Scientist: What surface does this antibody Fv cover on its target, a Rieske domain-containing protein?

Target: MGVRIAGKKDVPEGGCIAVDTPDGRAVALFNVAGQIYALDNTCPHAGGPLGEGYLEDKTVTCPWHGWSFDVTTGECQNNPDAAAQCLKTTVQGEDVLID

Starting design: VH: QVQLQQSGAELVKPGASVKLSCKASGYTSTSYWIYWVKQRPGQGLEWIGEIRMLNDKTNFNEKFKSKATLTVDKSSSTAYMQLSSLTSEDSAVYYCTRWPPHDYWGQGTLVTVSA VL: DIQMTQSPASLSVSVGETVTITCRASENIEDALAWYQQKQGKSPQLLVYAADFLADGVPSRFSGSGSGTQYSLKINSLQSEDFGSYYCQHNKGHVWTFGGGTKLEIK

A model of the two together, with the target as the first chain:
Amino acid sequence: MGVRIAGKKDVPEGGCIAVDTPDGRAVALFNVAGQIYALDNTCPHAGGPLGEGYLEDKTVTCPWHGWSFDVTTGECQNNPDAAAQCLKTTVQGEDVLID
Amino acid sequence: QVQLQQSGAELVKPGASVKLSCKASGYTSTSYWIYWVKQRPGQGLEWIGEIRMLNDKTNFNEKFKSKATLTVDKSSSTAYMQLSSLTSEDSAVYYCTRWPPHDYWGQGTLVTVSA
Amino acid sequence: DIQMTQSPASLSVSVGETVTITCRASENIEDALAWYQQKQGKSPQLLVYAADFLADGVPSRFSGSGSGTQYSLKINSLQSEDFGSYYCQHNKGHVWTFGGGTKLEIK
Repeated sequence: MGVRIAGKKDVPEGGCIAVDTPDGRAVALFNVAGQIYALDNTCPHAGGPLGEGYLEDKTVTCPWHGWSFDVTTGECQNNPDAAAQCLKTTVQGEDVLID
Repeated sequence: QVQLQQSGAELVKPGASVKLSCKASGYTSTSYWIYWVKQRPGQGLEWIGEIRMLNDKTNFNEKFKSKATLTVDKSSSTAYMQLSSLTSEDSAVYYCTRWPPHDYWGQGTLVTVSA
Repeated sequence: DIQMTQSPASLSVSVGETVTITCRASENIEDALAWYQQKQGKSPQLLVYAADFLADGVPSRFSGSGSGTQYSLKINSLQSEDFGSYYCQHNKGHVWTFGGGTKLEIK
């Protein structure tokens, strides 16, 4: 049973936001070509907020140190051994839900 | 290609307000932040604050919170900074800049506050 | 509130010399540190980000290093175009603080 963490309108196409779940998890949401993807908001480099980064296509760049990640896979461009943590979300109507 | 074009020099009286602009071109997304930086003549750099084009979210240096108001116009890709209650301490060059992923700076706007 | 202490404030050196500029943060900034160069009358330009990554187009004679609270910019074999002002800057937590600057002058 998922918990609503955002509305679809909060994440326009080509945009991204950071949200907190009711239980305190920080989640980054990304809209890539109408599809919602989610990462743990904490950049694996030094903890910067991925959801407040610069999204271009499927690549988000962290605003703190400029590391870049594929939001669909979590893969890092700067270090092949690093990855952002992917999270599963579901869109139900106008709601973005997370387990 | 990517450019930040700032408005022209301003000569203003003490107590007045001024509104500076920073037009961004060459971007494909609105998820970027525009940062504002002050530099008095012969002095170092001071961060004023930042605004995100996507959602108008702002963060400020506490020193400038009552001095500066940041806004954006998404349709023209333009960020604005209004400086209020001007004094001689506000005479400076003001830069807009953008990061990440690339370092882009506007050319600066000279503001001169003169009685 | 993270304070940045940059040293030296000025330095007079000759072309071909090697220079180190230092920046100390009042708390651990986890490599959220950048270095900028500013020529007189020009906008600042980024040299180094994330403590030790060179920005695009920056000559390899520039290098950044450090971690935690202590960071350095090193310029090997100075060129005439390297004279100007240098600033460190942290950007942890959506707050930017610049160091006081280092003016690098020809001797």

Colleague: It covers strands around C16 and Y54, and loops bearing E52 and P63 to H65. Binder residues carry HC or LC for heavy or light chain, numbered sequentially along each; unprefixed residues are the target's. All structures and effects here come from computation, not experiment. Each design modifies the template, the best design so far.

Scientist: What do HC L54Y and HC K57A do?

Colleague: The predicted effect is strongly negative. HC L54 originally rests against P12, and HC K57 forms a salt bridge with E52 that alanine cannot make. No reliable arrangement emerges, so blaming the lost charge is an inference.

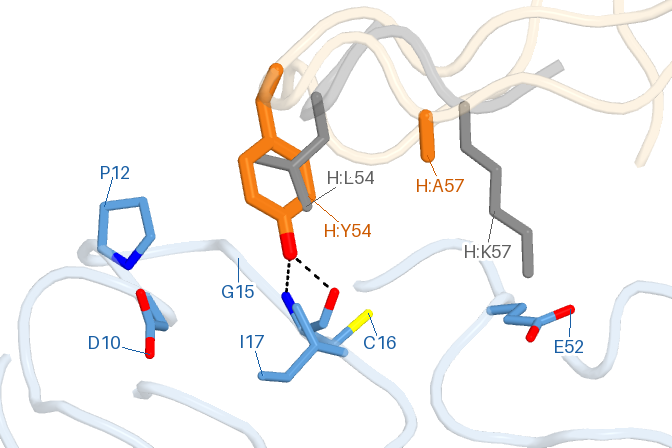
HC L54Y and HC K57A near P12 and E52, with old side chains gray, new ones orange and target residues blue. These views use one predicted model apiece and draw its polar contacts as dashes; the description keeps to bonds found in a majority of the models.

Scientist: And HC R52Q, HC P100I and LC D31L?

Colleague: They are predicted to be very damaging, leaving the binding geometry uncertain. In the template, HC R52 hydrogen-bonds to the backbones of C16, G51 and G53, HC P100 lies against T61 and P63, and LC D31 grazes H65. Glutamine probably cannot span arginine's network.

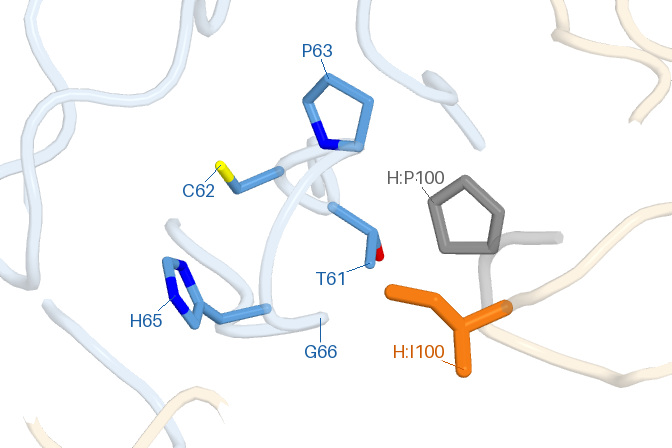
HC P100I beside T61, P63 and G66.

Scientist: What about HC S31T with HC R98V?

Colleague: This design is predicted to bind more tightly and becomes the template. HC T31 keeps serine's hydrogen bond to the L55 backbone and extends its packing from Y54 to G15 and C16, plausibly through its extra methyl. HC V98 gives up a faint Y54 contact, and hydrogen bonds to G14 and H65 disappear elsewhere. Neither mutation can take sole credit.

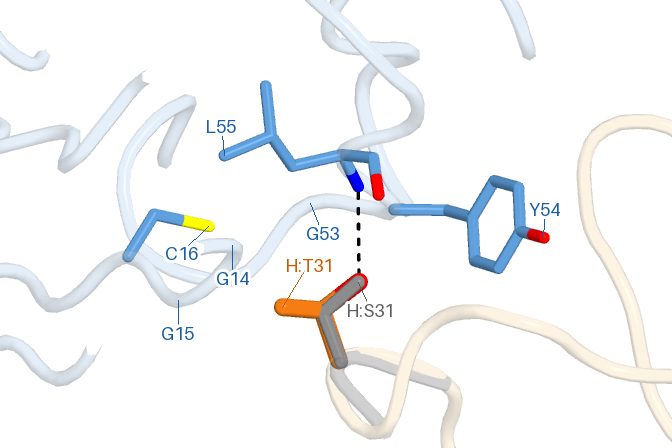
HC S31T among G15, C16, Y54 and L55.

Scientist: How do HC T31M, HC P101T and LC A50T fare?

Colleague: They are predicted to weaken binding greatly, and no dependable complex emerges. Methionine lacks the hydroxyl of HC T31, while the other mutations alter residues lying against Y54, T61 and H65.

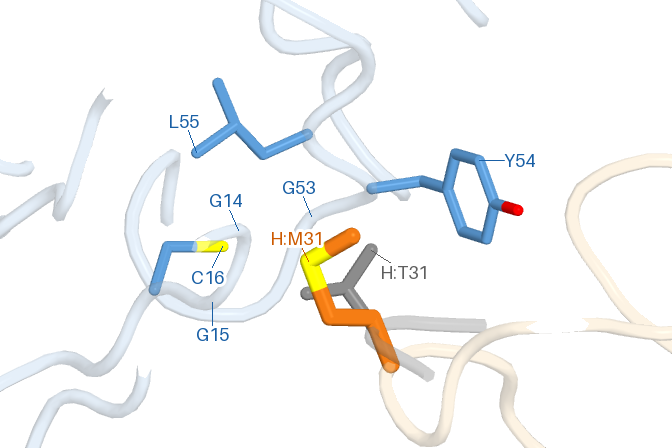
HC T31M near G15, C16 and L55.

Scientist: And HC T31L with LC F53M?

Colleague: The predicted effect is negative. HC L31 still packs but loses the L55 hydrogen bond, and HC R52 loses its bonds to C16 and G51, perhaps because leucine's bulk shifts the fit. LC M53 merely brushes N78 instead of W67.

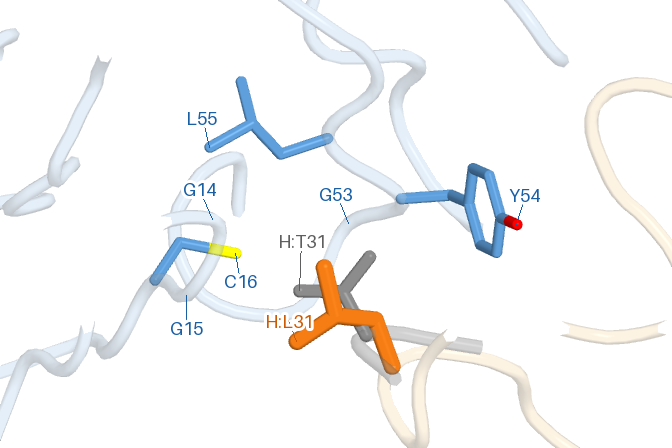
HC T31L beside C16, Y54 and L55.

Scientist: What follows from HC T31P, HC Y32H and HC L54V?

Colleague: The design is predicted to bind much more weakly. HC P31, with neither hydroxyl nor backbone NH, loses the L55 bond and only skims G53. HC H32 stays against Y54, HC V54 makes no lasting contact, and HC R52 trades its C16 and G53 backbone bonds for one to E52.

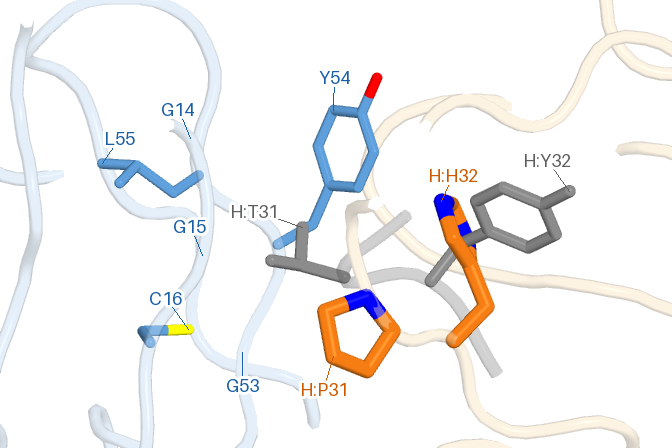
HC T31P and HC Y32H around G53, Y54 and L55.

Scientist: What about HC Y27F, HC S29T and HC R52G?

Colleague: Together they are predicted to be very harmful. HC F27 and HC T29 retain Y54 packing, though the latter's backbone partner switches from L55 to G14, and HC T31 also loses its L55 bond. Glycine removes the whole HC R52 network, probably the main cost, despite new HC H102 contacts with Y54 and E56.

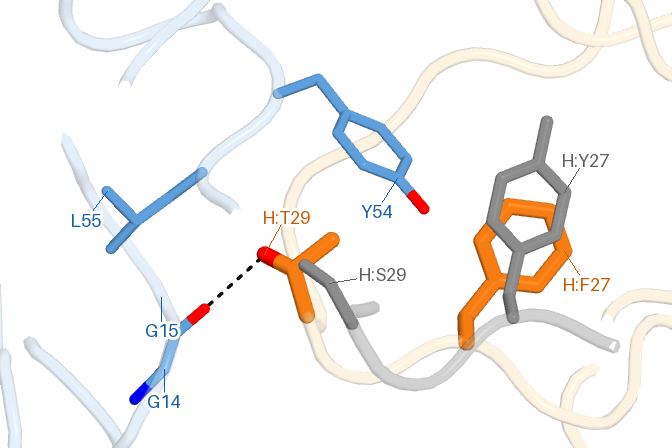
HC S29T and HC Y27F near G14, Y54 and L55.

Scientist: And HC S29T, HC Y32L and HC R52K?

Colleague: These are predicted to weaken binding sharply. HC K52 bonds to the E52 and G53 backbones but misses C16 and G51, suggesting that charge cannot replace arginine's branched set of donors. HC L32 still meets Y54, as HC T28 now does, but HC T29 and HC Y27 lose that packing.

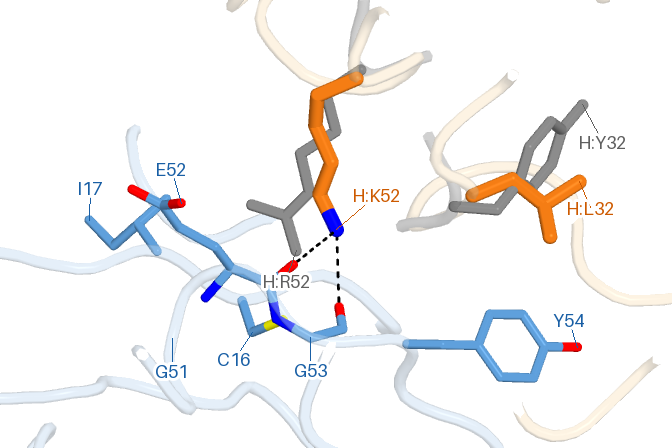
HC R52K and HC Y32L with C16, G51, E52 and Y54.

Scientist: How about HC Y32M, HC L54Y and LC H94I?

Colleague: The predicted effect is strongly negative. The mutations remove an aromatic partner of Y54, add bulk near P12, and eliminate the histidine that hydrogen-bonds to E52. Without a trustworthy placement, the cause stays open.

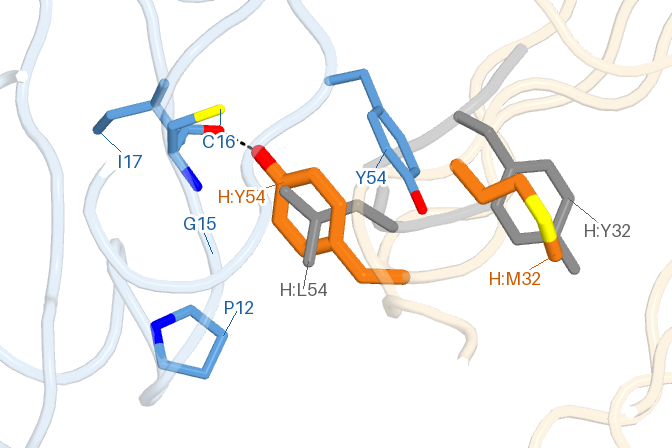
HC L54Y and HC Y32M near P12, I17 and Y54.

Scientist: What do HC T31Y, HC K57H and LC H94N give?

Colleague: They are predicted to be highly damaging, with no clear binding geometry. Tyrosine may crowd the space HC T31 occupies beside G15 and C16. Two partners of E52 also change, and mostly neutral histidine is a poor salt-bridge substitute for HC K57.

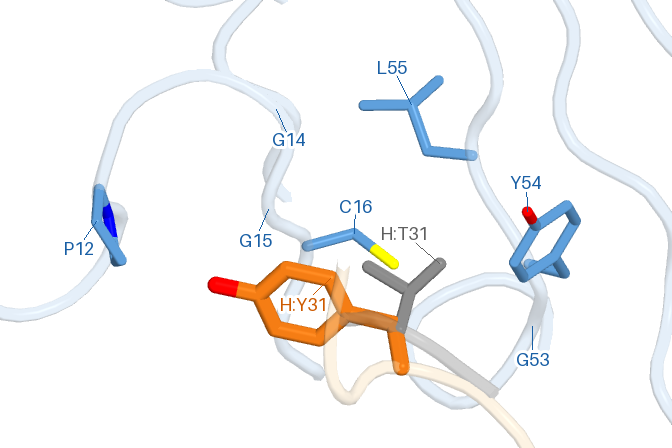
HC T31Y beside G15, C16 and Y54.

Scientist: And HC S29G, HC L54E and HC P101T?

Colleague: This combination is predicted to bind far more weakly. HC G29 lets go of Y54 and L55, HC E54 remains marginal, and HC T101 keeps T61 but loses Y54. Contacts with C16 and P63 vanish elsewhere. Adding glycine and removing proline may loosen both loops.

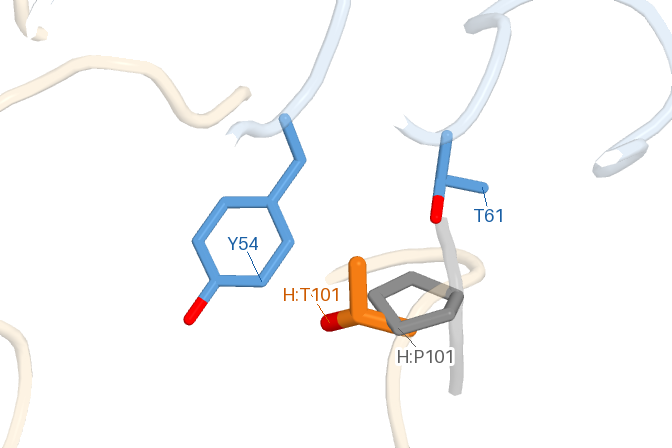
HC P101T with Y54 and T61.

Scientist: What about HC S29G, HC P100S and LC G93A?

Colleague: They are predicted to be very harmful. HC G29 again loses Y54 and L55. HC S100 leaves T61, P63 and G66 for Y54, which HC P101 releases, suggesting that proline positions this loop. Closer W64 packing by LC A93 and a new bond from LC Y49 to N78 do not compensate.

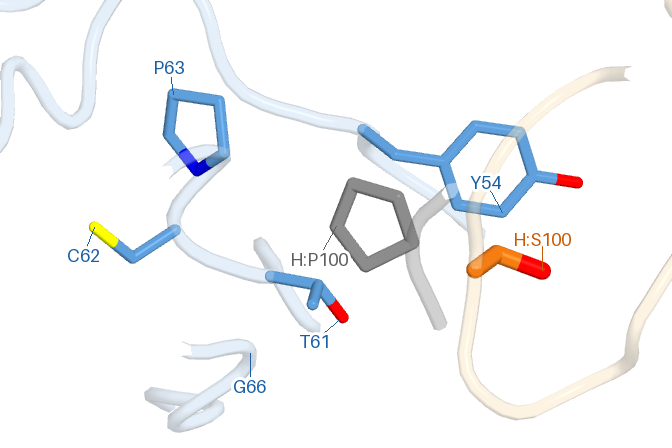
HC P100S among Y54, T61, P63 and G66.

Scientist: How do HC T31S, HC R52K and LC E30Y fare?

Colleague: They are predicted to weaken binding greatly. HC S31 keeps its L55 bond but loses C16 and Y54 packing. HC K52 loses the G53 bond yet gains an E52 salt bridge, and the LC Y30 backbone bonds to H65. These mixed changes do not explain so large a drop.

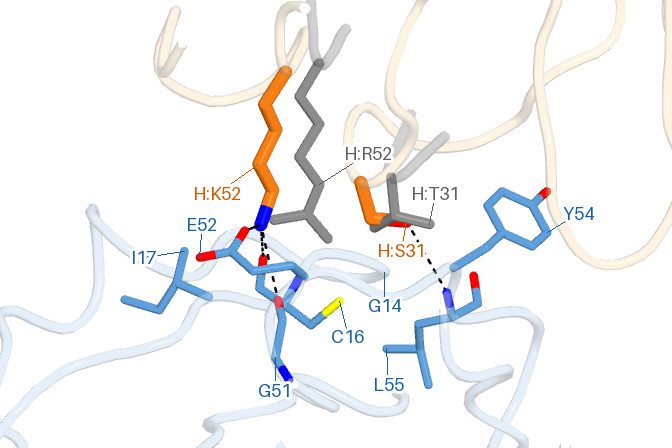
HC T31S and HC R52K near C16, E52 and L55.

Scientist: And HC L54I, HC P100Y and HC P101H?

Colleague: Their predicted effect is strongly negative. HC I54 settles against P12, but HC Y100 exchanges P63 and G66 for Y54, and HC H101 swaps Y54 and T61 packing for an S68 hydrogen bond. The compact, rigid prolines seem to fit better.

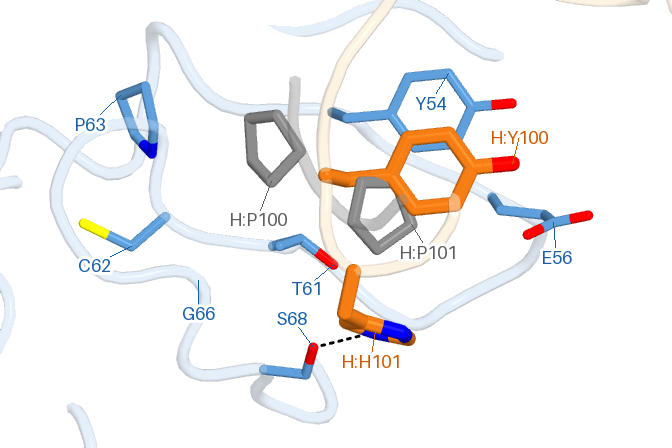
HC P100Y and HC P101H around Y54, T61, P63 and S68.

Scientist: What of HC R52Q, LC A32Q and LC F53W?

Colleague: They are predicted to be severely damaging, and the new contacts cannot be assigned reliably. Shortening HC R52 probably breaks its network, while LC Q32 may crowd H65, where alanine fits. LC F53 has only a glancing W67 contact to lose.

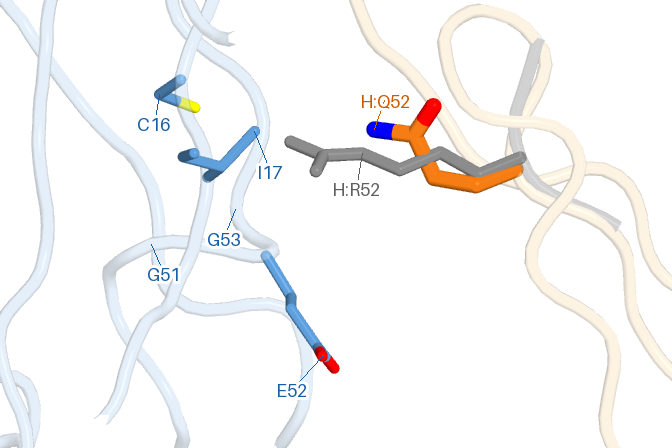
HC R52Q, overlaid on the template's pose, near C16, G51 and G53.

Scientist: And LC E30L, LC Y49Q and LC K92I?

Colleague: They are predicted to strengthen binding and are carried forward. LC I92 lies against W64, where lysine has no stable contact, plausibly because a branched hydrocarbon suits the indole ring. LC E30 only grazes A46, whereas the LC L30 backbone bonds to H65; framework position LC 49 still just brushes H65. Elsewhere, LC A32 regains its H65 bond, and LC N91 and HC W99 gain P63 contacts, though some G66 and T61 packing goes. The credit cannot be divided among the mutations.

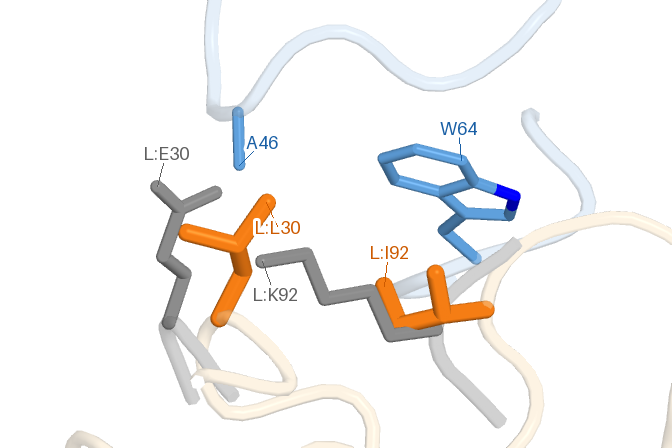
LC E30L and LC K92I with A46 and W64.

Scientist: Which design is best overall?

Colleague: That one, carrying HC S31T, HC R98V, LC E30L, LC Y49Q and LC K92I. It is predicted to bind much more tightly than the start, with a confidently modelled interface.

Final design: VH: QVQLQQSGAELVKPGASVKLSCKASGYTSTTYWIYWVKQRPGQGLEWIGEIRMLNDKTNFNEKFKSKATLTVDKSSSTAYMQLSSLTSEDSAVYYCTVWPPHDYWGQGTLVTVSA VL: DIQMTQSPASLSVSVGETVTITCRASENILDALAWYQQKQGKSPQLLVQAADFLADGVPSRFSGSGSGTQYSLKINSLQSEDFGSYYCQHNIGHVWTFGGGTKLEIK

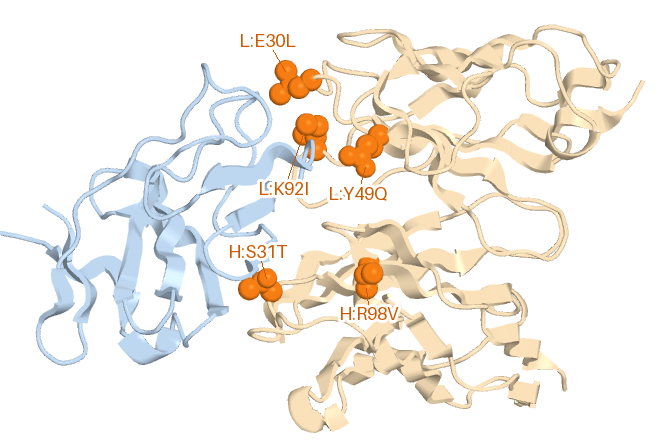
The final complex, with the target pale blue, the binder pale orange and side chains changed from the start as orange spheres.

Scientist: So what does this target want from a binder?

Colleague: The predictions favor hydrogen bonds to its exposed backbone: arginine at HC 52 for C16, G51 and G53, and small hydroxyl residues, HC S29 and HC T31, for L55. They favor aromatics at HC 27 and HC 32 around Y54, prolines at HC 100 and HC 101, HC W99 against P63, and HC W33 and positively charged HC K57 at E52. Small LC A32 and LC A50 suit H65, while polar LC N91 and hydrophobic LC I92 suit the W64 loop.

They disfavor bulk or proline at HC 31, replacing HC R52 or either proline, and removing partners of E52. Since every design changes several residues, each single-position preference remains an inference.